The target, a bacterial CYTH domain protein: MANPIVARWEWRTFGAGFDEPEARIRKFEQGNFKDSEEVYVLSKFSDENVKVRDDLLDIKSLQKVDSNGLEQWYPVMKAEFPISLDDLKKLFSYFKAPEPIFGKRVYTFDQFLNEIVRPNQNLRLVHVKKKRYIYVINGAIVEIADTDFDGVELRTICVEHEDTEVVMKTVRELALESLPNINYIQAMKKSVGMA

The starting design, a 90-residue minibinder: MTLEELAAAYAANPALRALVREHNEEMKREMGIDLEGLTSDAFKIMYLKEMVNDLQFDEYDKALEELGLSKADVLEFSNAAIEALKEEMQ

A model of the two together, with the target as the first chain:
């Protein structure tokens, strides 16, 4: 790898709805949107973004926060189910939670949920449903989404771009700057009473 | 290179097309975005930027090896396509 990594910076807010920001966003062409369902696993001891969709476990880790509170998230692990013991040990290092005694060398998704996650008081399983609307504004990805976190419904707006100045310009132009910048993990934890 | 030349190079490279199909499945899962549904140059540029981003995180190293593709060549192609699309937007 000869060049430094240029990962995207993220700004995100959650709420019941955003009258003026959404009106501004909807003036732009809406791309495709797709409903999705996925499972997150939250840990009391870390804010790692751990999700499972289509038998693929994916972890993103927060690497940087800038002076405006913009967040830079890196993909750090992917694992397929049935998940190996070695991958489970890596996963628990990201949870920062004590490893349980593992009685199997591989776990199916159902075994993982029922034998590892649900019995662990330090972890919380969250079922997430999303309906997303994607836009490109100033070259930045802008998302409006309806989310459901175990029955707690929230609306979210996200702005992503590799250049922090483009993110902040877009946030200001969309009348978002006065809203709290809250990531998915923070919002989920508050919604399910783990924050 | 022009968009026409890039399209011809793409059409002549089945390994590159296979990589793009694999990337497209991930884009559909993660973003709900399908390459075949994109009509706007802004969305096509955003899509290509996602591929460049994924390559810089080595997310496709196994696929590149299996398909016999050079990461540097795929990045060069992707960046050329981004620049050609930007010129179309002017």
């Amino acid at each position: 790898m000869a060049n430094p990594i240029v990962a995207r910076w993220e700004w995100r807010t959650f709420g019941a709805g955003f009258d003026e920001p959404e009106a501004r966003i909807r003036k732009f062409e809406q791309g495709n949107f797709k409903d999705s369902e996925e499972v997150y696993v939250l840990s009391k001891f870390s804010d790692e973004n751990v999700k499972v969709r289509d038998d693929l476990l994916d972890i993103k880790s927060l690497q940087k926060v800038d002076s405006n509170g913009l967040e830079q998230w890196y993909p750090v692990m992917k694992a397929e189910f049935p998940i190996s013991l070695d991958d489970l040990k890596k996963l628990f290092s990201y949870f920062k939670a004590p490893e349980p005694i593992f009685g199997k060398r591989v776990y199916t998704f159902d075994q993982f949920l029922n034998e590892i996650v649900r019995p662990n008081q330090n972890l919380r399983l969250v079922h997430v449903k999303k309906k997303r609307y994607i836009y490109v504004i100033n070259g930045a990805i802008v998302e409006i989404a309806d989310t459901d976190f175990d029955g707690v419904e929230l609306r979210t707006i996200c702005v992503e771009h590799e250049d922090t100045e483009v993110v902040m310009k877009t946030v200001r132009e969309l009348a978002l700057e006065s809203l709290p910048n809250i990531n998915y993990i923070q919002a989920m934890k508050k919604s399910v009473g783990m924050a | 290179m022009t968009l026409e030349e890039l399209a011809a190079a793409y059409a002549a490279n089945p390994a590159l097309r296979a990589l793009v199909r694999e990337h497209n499945e991930e884009m559909k899962r993660e973003m709900g975005i399908d390459l075949e549904g994109l009509t706007s140059d802004a969305f096509k540029i955003m899509y290509l930027k996602e591929m460049v981003n994924d390559l810089q995180f080595d997310e496709y190293d196994k696929a590149l090896e299996e398909l016999g593709l050079s990461k540097a060549d795929v990045l060069e192609f992707s960046n050329a396509a981004i620049e050609a699309l930007k010129e179309e937007m002017q």

The site lay across several of the target's strands and neighbouring loops. From binder helix 2, E30 formed salt bridges with target K51 and R53. Along helix 3, binder A42, F43 and M46 covered a hydrophobic patch made up of target I134, Y135, V136 and I141, while binder K49 and E50 paired with target E162 and R8. Farther on, binder Q56 met target I5 and V6, binder F57 rested on target A7, Y74 and P75, and E59 in binder helix 4 paired with target K78.

Every structure and binding effect described here was computed, not measured. Each mutant carried edits to the binder and was compared with the parent sequence, the best design up to that point.

## Mutant 1: I33Y and F57L

The takeaway for I33Y with F57L was that predicted binding deteriorated. The new tyrosine, in a binder loop, reached target I134. Leucine at binder position 57 kept target Y74 and P75 but traded A7 for I5, and binder Q56 lost its packing on I5. Leucine may have covered this surface less well than the aromatic ring, although either edit could have been responsible. The parent sequence was kept.

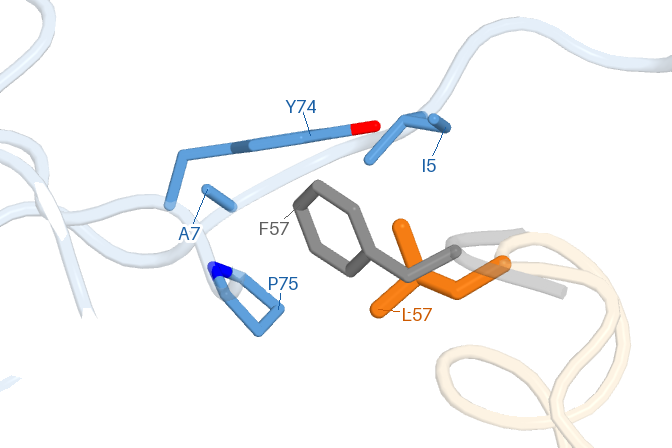
F57L beside target I5, A7, Y74 and P75, with the old side chain gray, the new one orange and target residues blue. Each close-up shows one of several predicted models, with close polar atoms joined by dashes; the text counts only contacts that most of the models share.

## Mutant 2: E30R, G37E and Q56N

If tested, E30R, G37E and Q56N together would be expected to come out far behind the parent sequence. The mutant could not be placed reliably on the target. E30R put a positive charge where glutamate had paired with target K51 and R53, making repulsion a plausible cause. Q56N also shortened a side chain that had hydrogen-bonded to the backbone of target V6, whereas binder G37 had made no lasting contact.

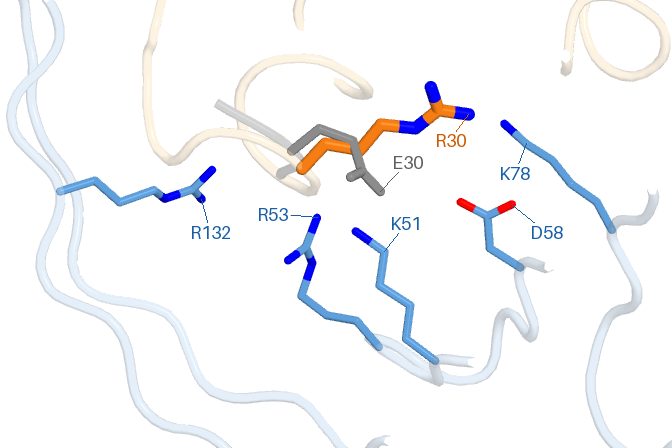
E30R laid onto the earlier design's pose, near target K51, R53, D58, K78 and R132.

## Mutant 3: F43L, E50D and F57I

With F43L, E50D and F57I, the binder was predicted to hold the target far less firmly, and its position became uncertain. Both phenylalanines had lain against the target, binder F43 spanning target E29, G31 and I134 through V136. Smaller aliphatic side chains might have left gaps, while aspartate might have fallen short of target R8.

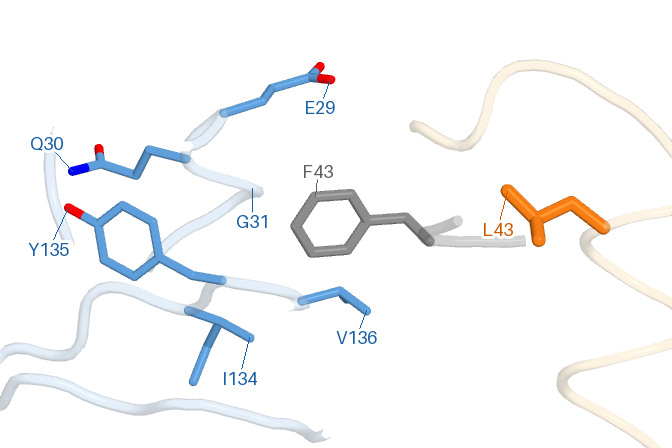
F43L laid onto the earlier design's pose, among target E29, Q30, G31, I134, Y135 and V136.

## Mutant 4: Q56E and F57R

When introduced into this binder, Q56E and F57R severely impaired predicted binding. No dependable complex emerged. The edits placed charges against a largely nonpolar stretch of the target, formed by I5, A7, Y74 and P75. Burying a charge strips away its water, and this surface probably offered little in return.

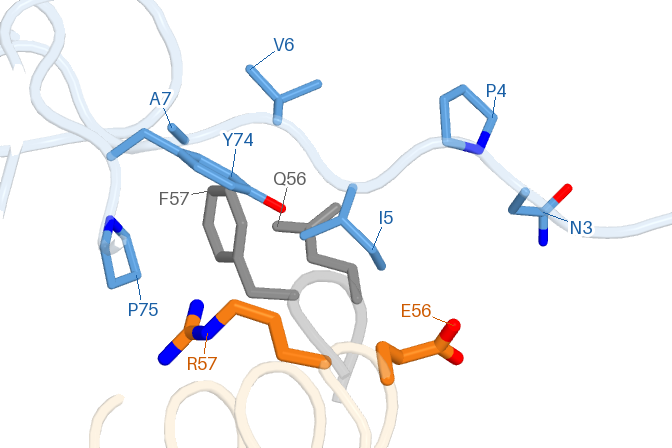
F57R and Q56E near target P4, I5, V6, A7, Y74 and P75.

## Mutant 5: M31W, S40N and E87A

Relative to the parent sequence, M31W, S40N and E87A made the predicted interaction stronger. Methionine in binder helix 2 had only grazed target R132, whereas tryptophan packed against target I134 and I141, extending the hydrophobic coverage. In the binder loop, asparagine turned serine's faint contact with target E29 into packing and a hydrogen bond. Binder position 87, in helix 5, made no stable contact with either side chain.

Elsewhere, binder K49 gained packing on target E162 and binder F43 lost it on target E29. The tryptophan and asparagine both offered plausible explanations, but neither was tried alone. All three edits passed into the new parent sequence.

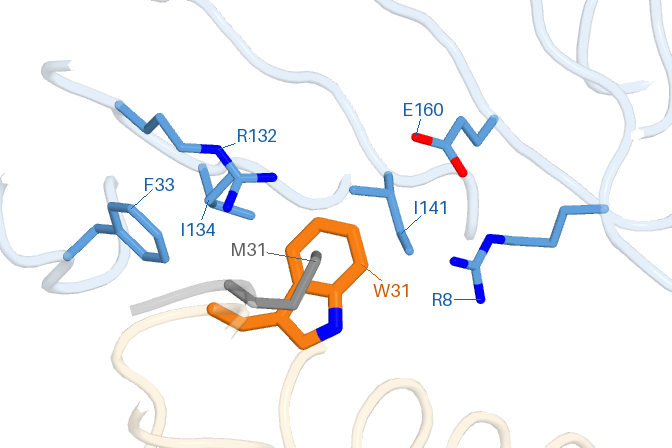
M31W among target R8, F33, R132, I134, I141 and E160.

## Mutant 6: I33V, A42R and Q56L

Taken as a whole, the I33V, A42R and Q56L mutant seemed likely to bind far less tightly than the parent sequence. The prediction settled on no clear arrangement. Binder A42 had sat against target V136, where a long, charged arginine may not have fitted. Q56L removed the polar group from a residue lying on target P4 and I5, while binder I33 had had no persistent partner.

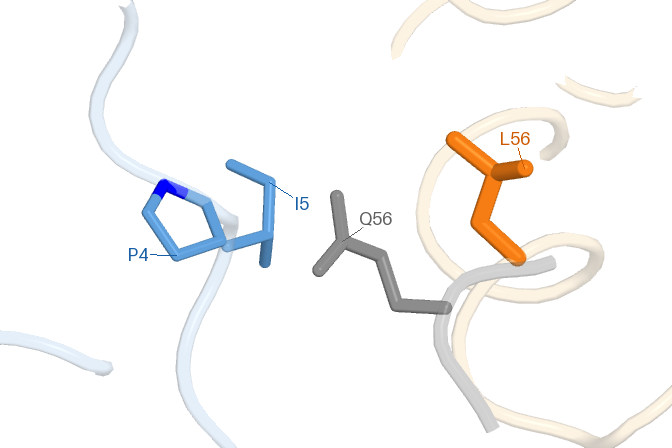
Q56L laid onto the earlier design's pose, beside target P4 and I5.

## Mutant 7: M46F, E50M and F57Y

For M46F, E50M and F57Y, the computed takeaway was a steep decline in binding. Phenylalanine at binder position 46 kept target I141 but lost V136. Methionine at 50 still touched target R8 but could not form glutamate's salt bridge, and binder K49 lost packing on target E162. Tyrosine at 57 retained the old contacts and added target I5, and binder E26 gained a salt bridge to target K78. Those additions apparently did not make up for the losses.

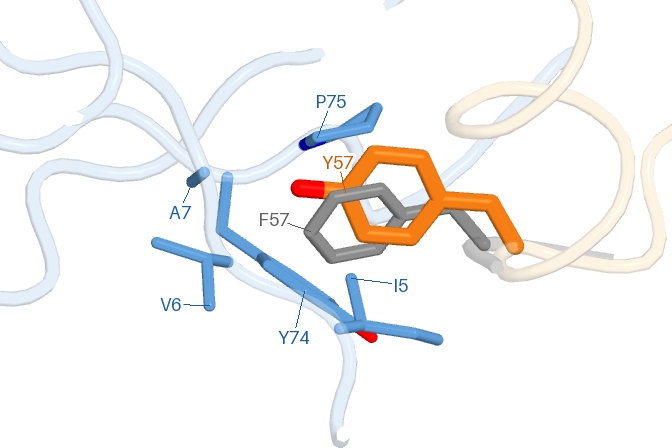
F57Y against target I5, V6, A7, Y74 and P75.

## Mutant 8: E30I and M46N

In a test, E30I with M46N should trail the parent sequence by a wide margin, according to the prediction, which gave no trustworthy placement. Isoleucine could not replace glutamate's salt bridges to target K51, R53 and R132. Asparagine put a short polar group where methionine had covered target V136 and I141. Either mismatch could have been costly.

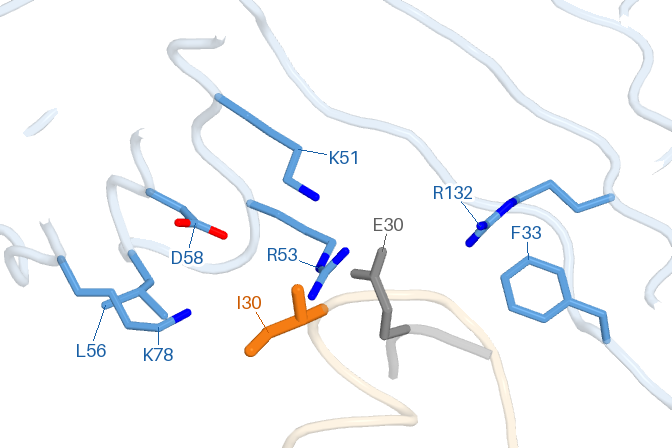
E30I laid onto the earlier design's pose, near target K51, R53, D58, K78 and R132.

## Mutant 9: E30R and L64A

With E30R and L64A, the modelled binder held the target much less firmly. It adopted a different pose, in which the arginine had no steady partner. Position 64, in binder helix 4, had no regular target contact before or after, though the smaller alanine could have loosened the binder's own fold. Together with mutants 2 and 8, this suggested that the target's basic cluster favored an acidic partner.

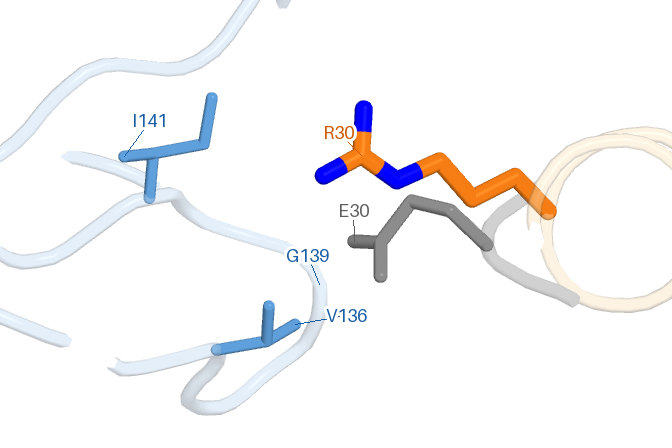
E30R with the old binder laid onto the new pose, shown with target V136, G139 and I141.

## Mutant 10: F43W and E59A

Once introduced, F43W and E59A sharply impaired computed binding, leaving the binder's location in doubt. Tryptophan may have been too bulky for the space phenylalanine filled between target G31 and I134 through V136. Since leucine had also appeared here in a poorer mutant, a close fit seemed possible. However, E59A removed the salt bridge to target K78 at the same time.

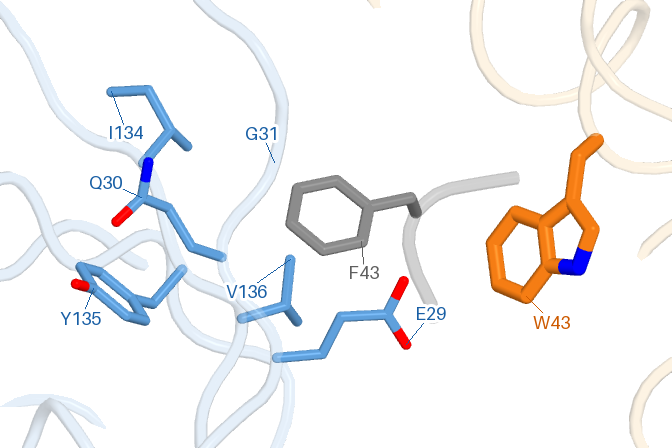
F43W laid onto the earlier design's pose, among target E29, Q30, G31, I134, Y135 and V136.

## Mutant 11: W31F, N40L and A42Y

Relative to the parent sequence, W31F, N40L and A42Y made the predicted interaction much weaker. No convincing bound structure was found. Phenylalanine offered less surface to target I134 and I141, and leucine could not hydrogen-bond to target E29. Tyrosine, like arginine before it, may have crowded target V136 where alanine had fitted.

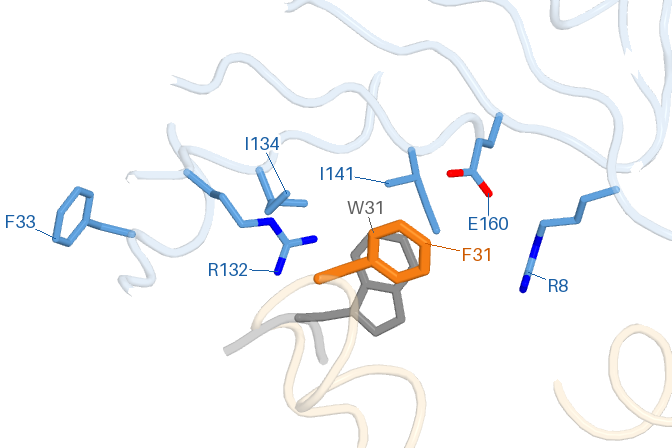
W31F among target R8, F33, R132, I134, I141 and E160.

## Mutant 12: N40R and Q56D

Taken together, N40R and Q56D were expected to bind the target far less tightly, and the modelled complex was unreliable. Arginine might seem a natural partner for target E29, but its length may have been awkward where asparagine already reached. Aspartate, meanwhile, brought a charge to the position beside nonpolar target P4 and I5.

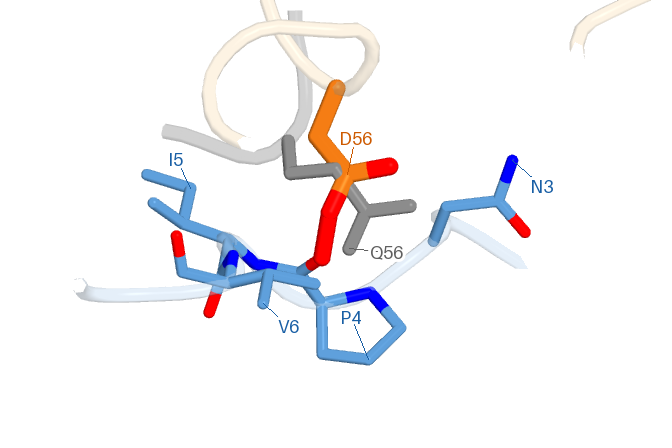
Q56D near target N3, P4, I5 and V6.

## Mutant 13: E50V and E59D

The takeaway for E50V with E59D was a large drop in predicted binding. The binder found no well-defined position. Valine removed the charge that had paired with target R8, and aspartate shortened the reach toward target K78. Both also favor helices less than glutamate does, so the binder's shape may have suffered along with its salt bridges.

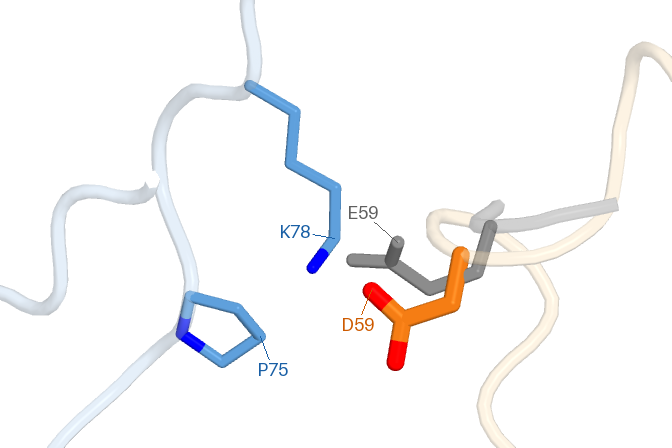
E59D laid onto the earlier design's pose, beside target P75 and K78.

## Mutant 14: Y47F and N53Q

If tested, Y47F with N53Q would be expected to come out ahead of the parent sequence. Both sat in binder helix 3. Position 47 had no sustained target contact either way, and position 53 merely shifted from brushing target I5, V6 and A7 to brushing V6, A7 and R8. The contacts did not explain the gain, although glutamine's greater preference for helices may have helped. Both edits joined the parent sequence.

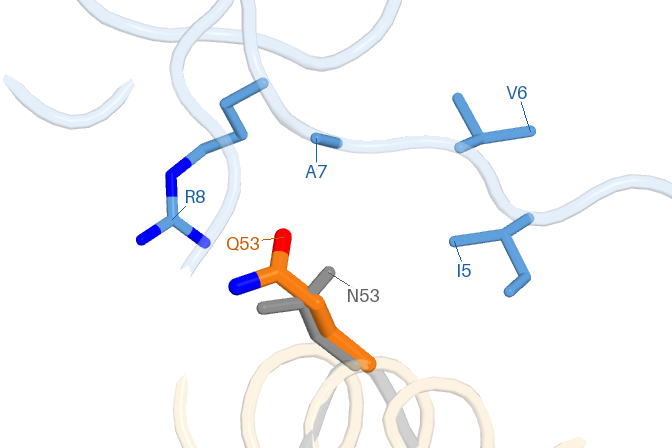
N53Q near target I5, V6, A7 and R8.

## Mutant 15: I33V, M46F and F57V

With I33V, M46F and F57V, the binder's predicted hold on the target was far less firm. Valine at binder position 57 touched only target Y74, giving up I5, A7 and P75, and binder W31 lost target I134. There were gains too: binder V33 reached target F33, binder F46 added target R8 to I141, and binder E26 and E30 formed salt bridges with target K78 and K60. The lost hydrophobic packing plausibly outweighed them.

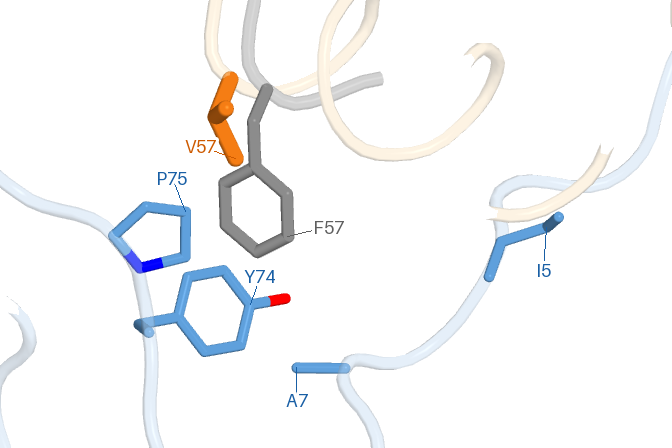
F57V beside target I5, A7, Y74 and P75.

## Mutant 16: N40D and M46Q

When introduced into this binder, N40D and M46Q greatly impaired predicted binding. Aspartate lost asparagine's contact with target E29, consistent with replacing a hydrogen-bond donor by a like charge. Glutamine still packed on target I141, as methionine had, but its polar tip probably suited that hydrophobic neighbour less well.

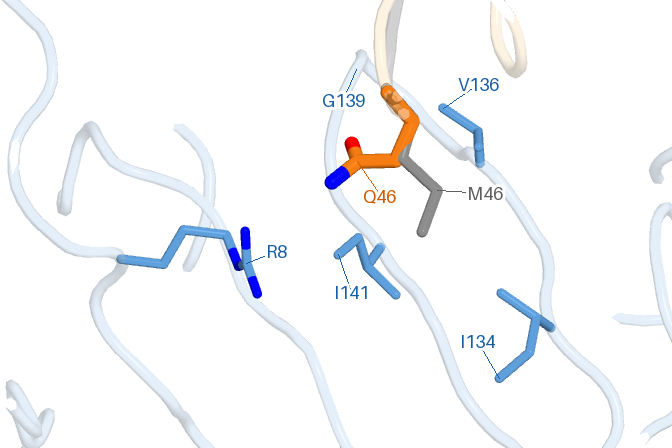
M46Q among target R8, I134, V136, G139 and I141.

## Mutant 17: W31K, M46F and Q56E

Relative to the parent sequence, W31K, M46F and Q56E made the computed interaction far weaker. Lysine only skimmed target N32, R132, I134 and E160, losing tryptophan's packing on I134 and I141. Phenylalanine at binder position 46 again lay on target R8 and I141, while glutamate at 56 lost glutamine's light contact with target P4, I5 and V6. Exchanging the large ring for a flexible, charged chain was a likely contributor.

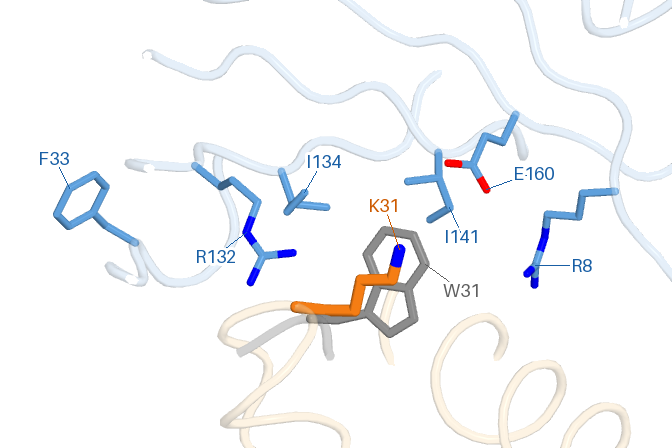
W31K among target R8, F33, R132, I134, I141 and E160.

## What the predictions favor

The best design overall was mutant 14: MTLEELAAAYAANPALRALVREHNEEMKREWGIDLEGLTNDAFKIMFLKEMVQDLQFDEYDKALEELGLSKADVLEFSNAAIEALKAEMQ

It carried M31W, S40N, Y47F, N53Q and E87A. Its predicted binding was far better than the starting design's, and its interface was modelled with confidence.

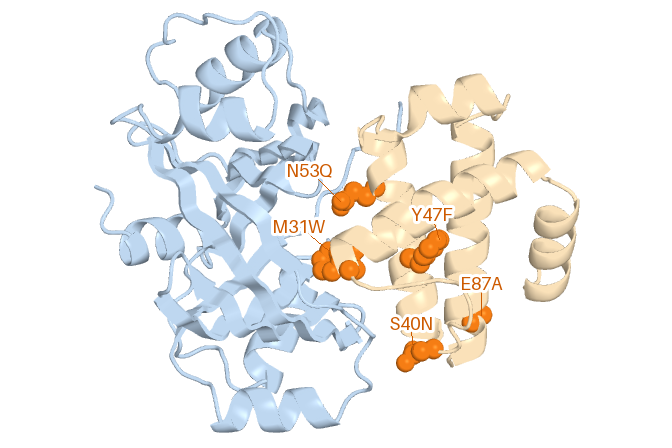
The whole final complex, with the target pale blue, the binder pale orange and side chains that differ from the start shown as orange spheres.

Because edits always came in groups, the preference at any one position remains an inference. The predictions favor a hydrophobic centre over target I134, Y135, V136 and I141, with tryptophan at binder position 31, a small alanine at 42, phenylalanine at 43 and a flexible methionine at 46. They also favor phenylalanine at binder position 57, against target I5, A7, Y74 and P75, with a neutral glutamine beside it at 56.

Around these patches, the favored design matches the target's charges. Binder E30 faces target K51 and R53, binder E50 meets target R8, and binder E59 meets target K78. Binder K49, which was never varied, pairs with target E162, and binder N40 offers a compact hydrogen-bond donor to target E29.

The predictions argue against removing or shortening those glutamates, adding bulk at binder position 42, resizing F43 or shrinking F57. Above all, they suggest keeping charged and polar side chains off the hydrophobic patches, and avoiding a positive charge at binder position 30 or a negative one at 40.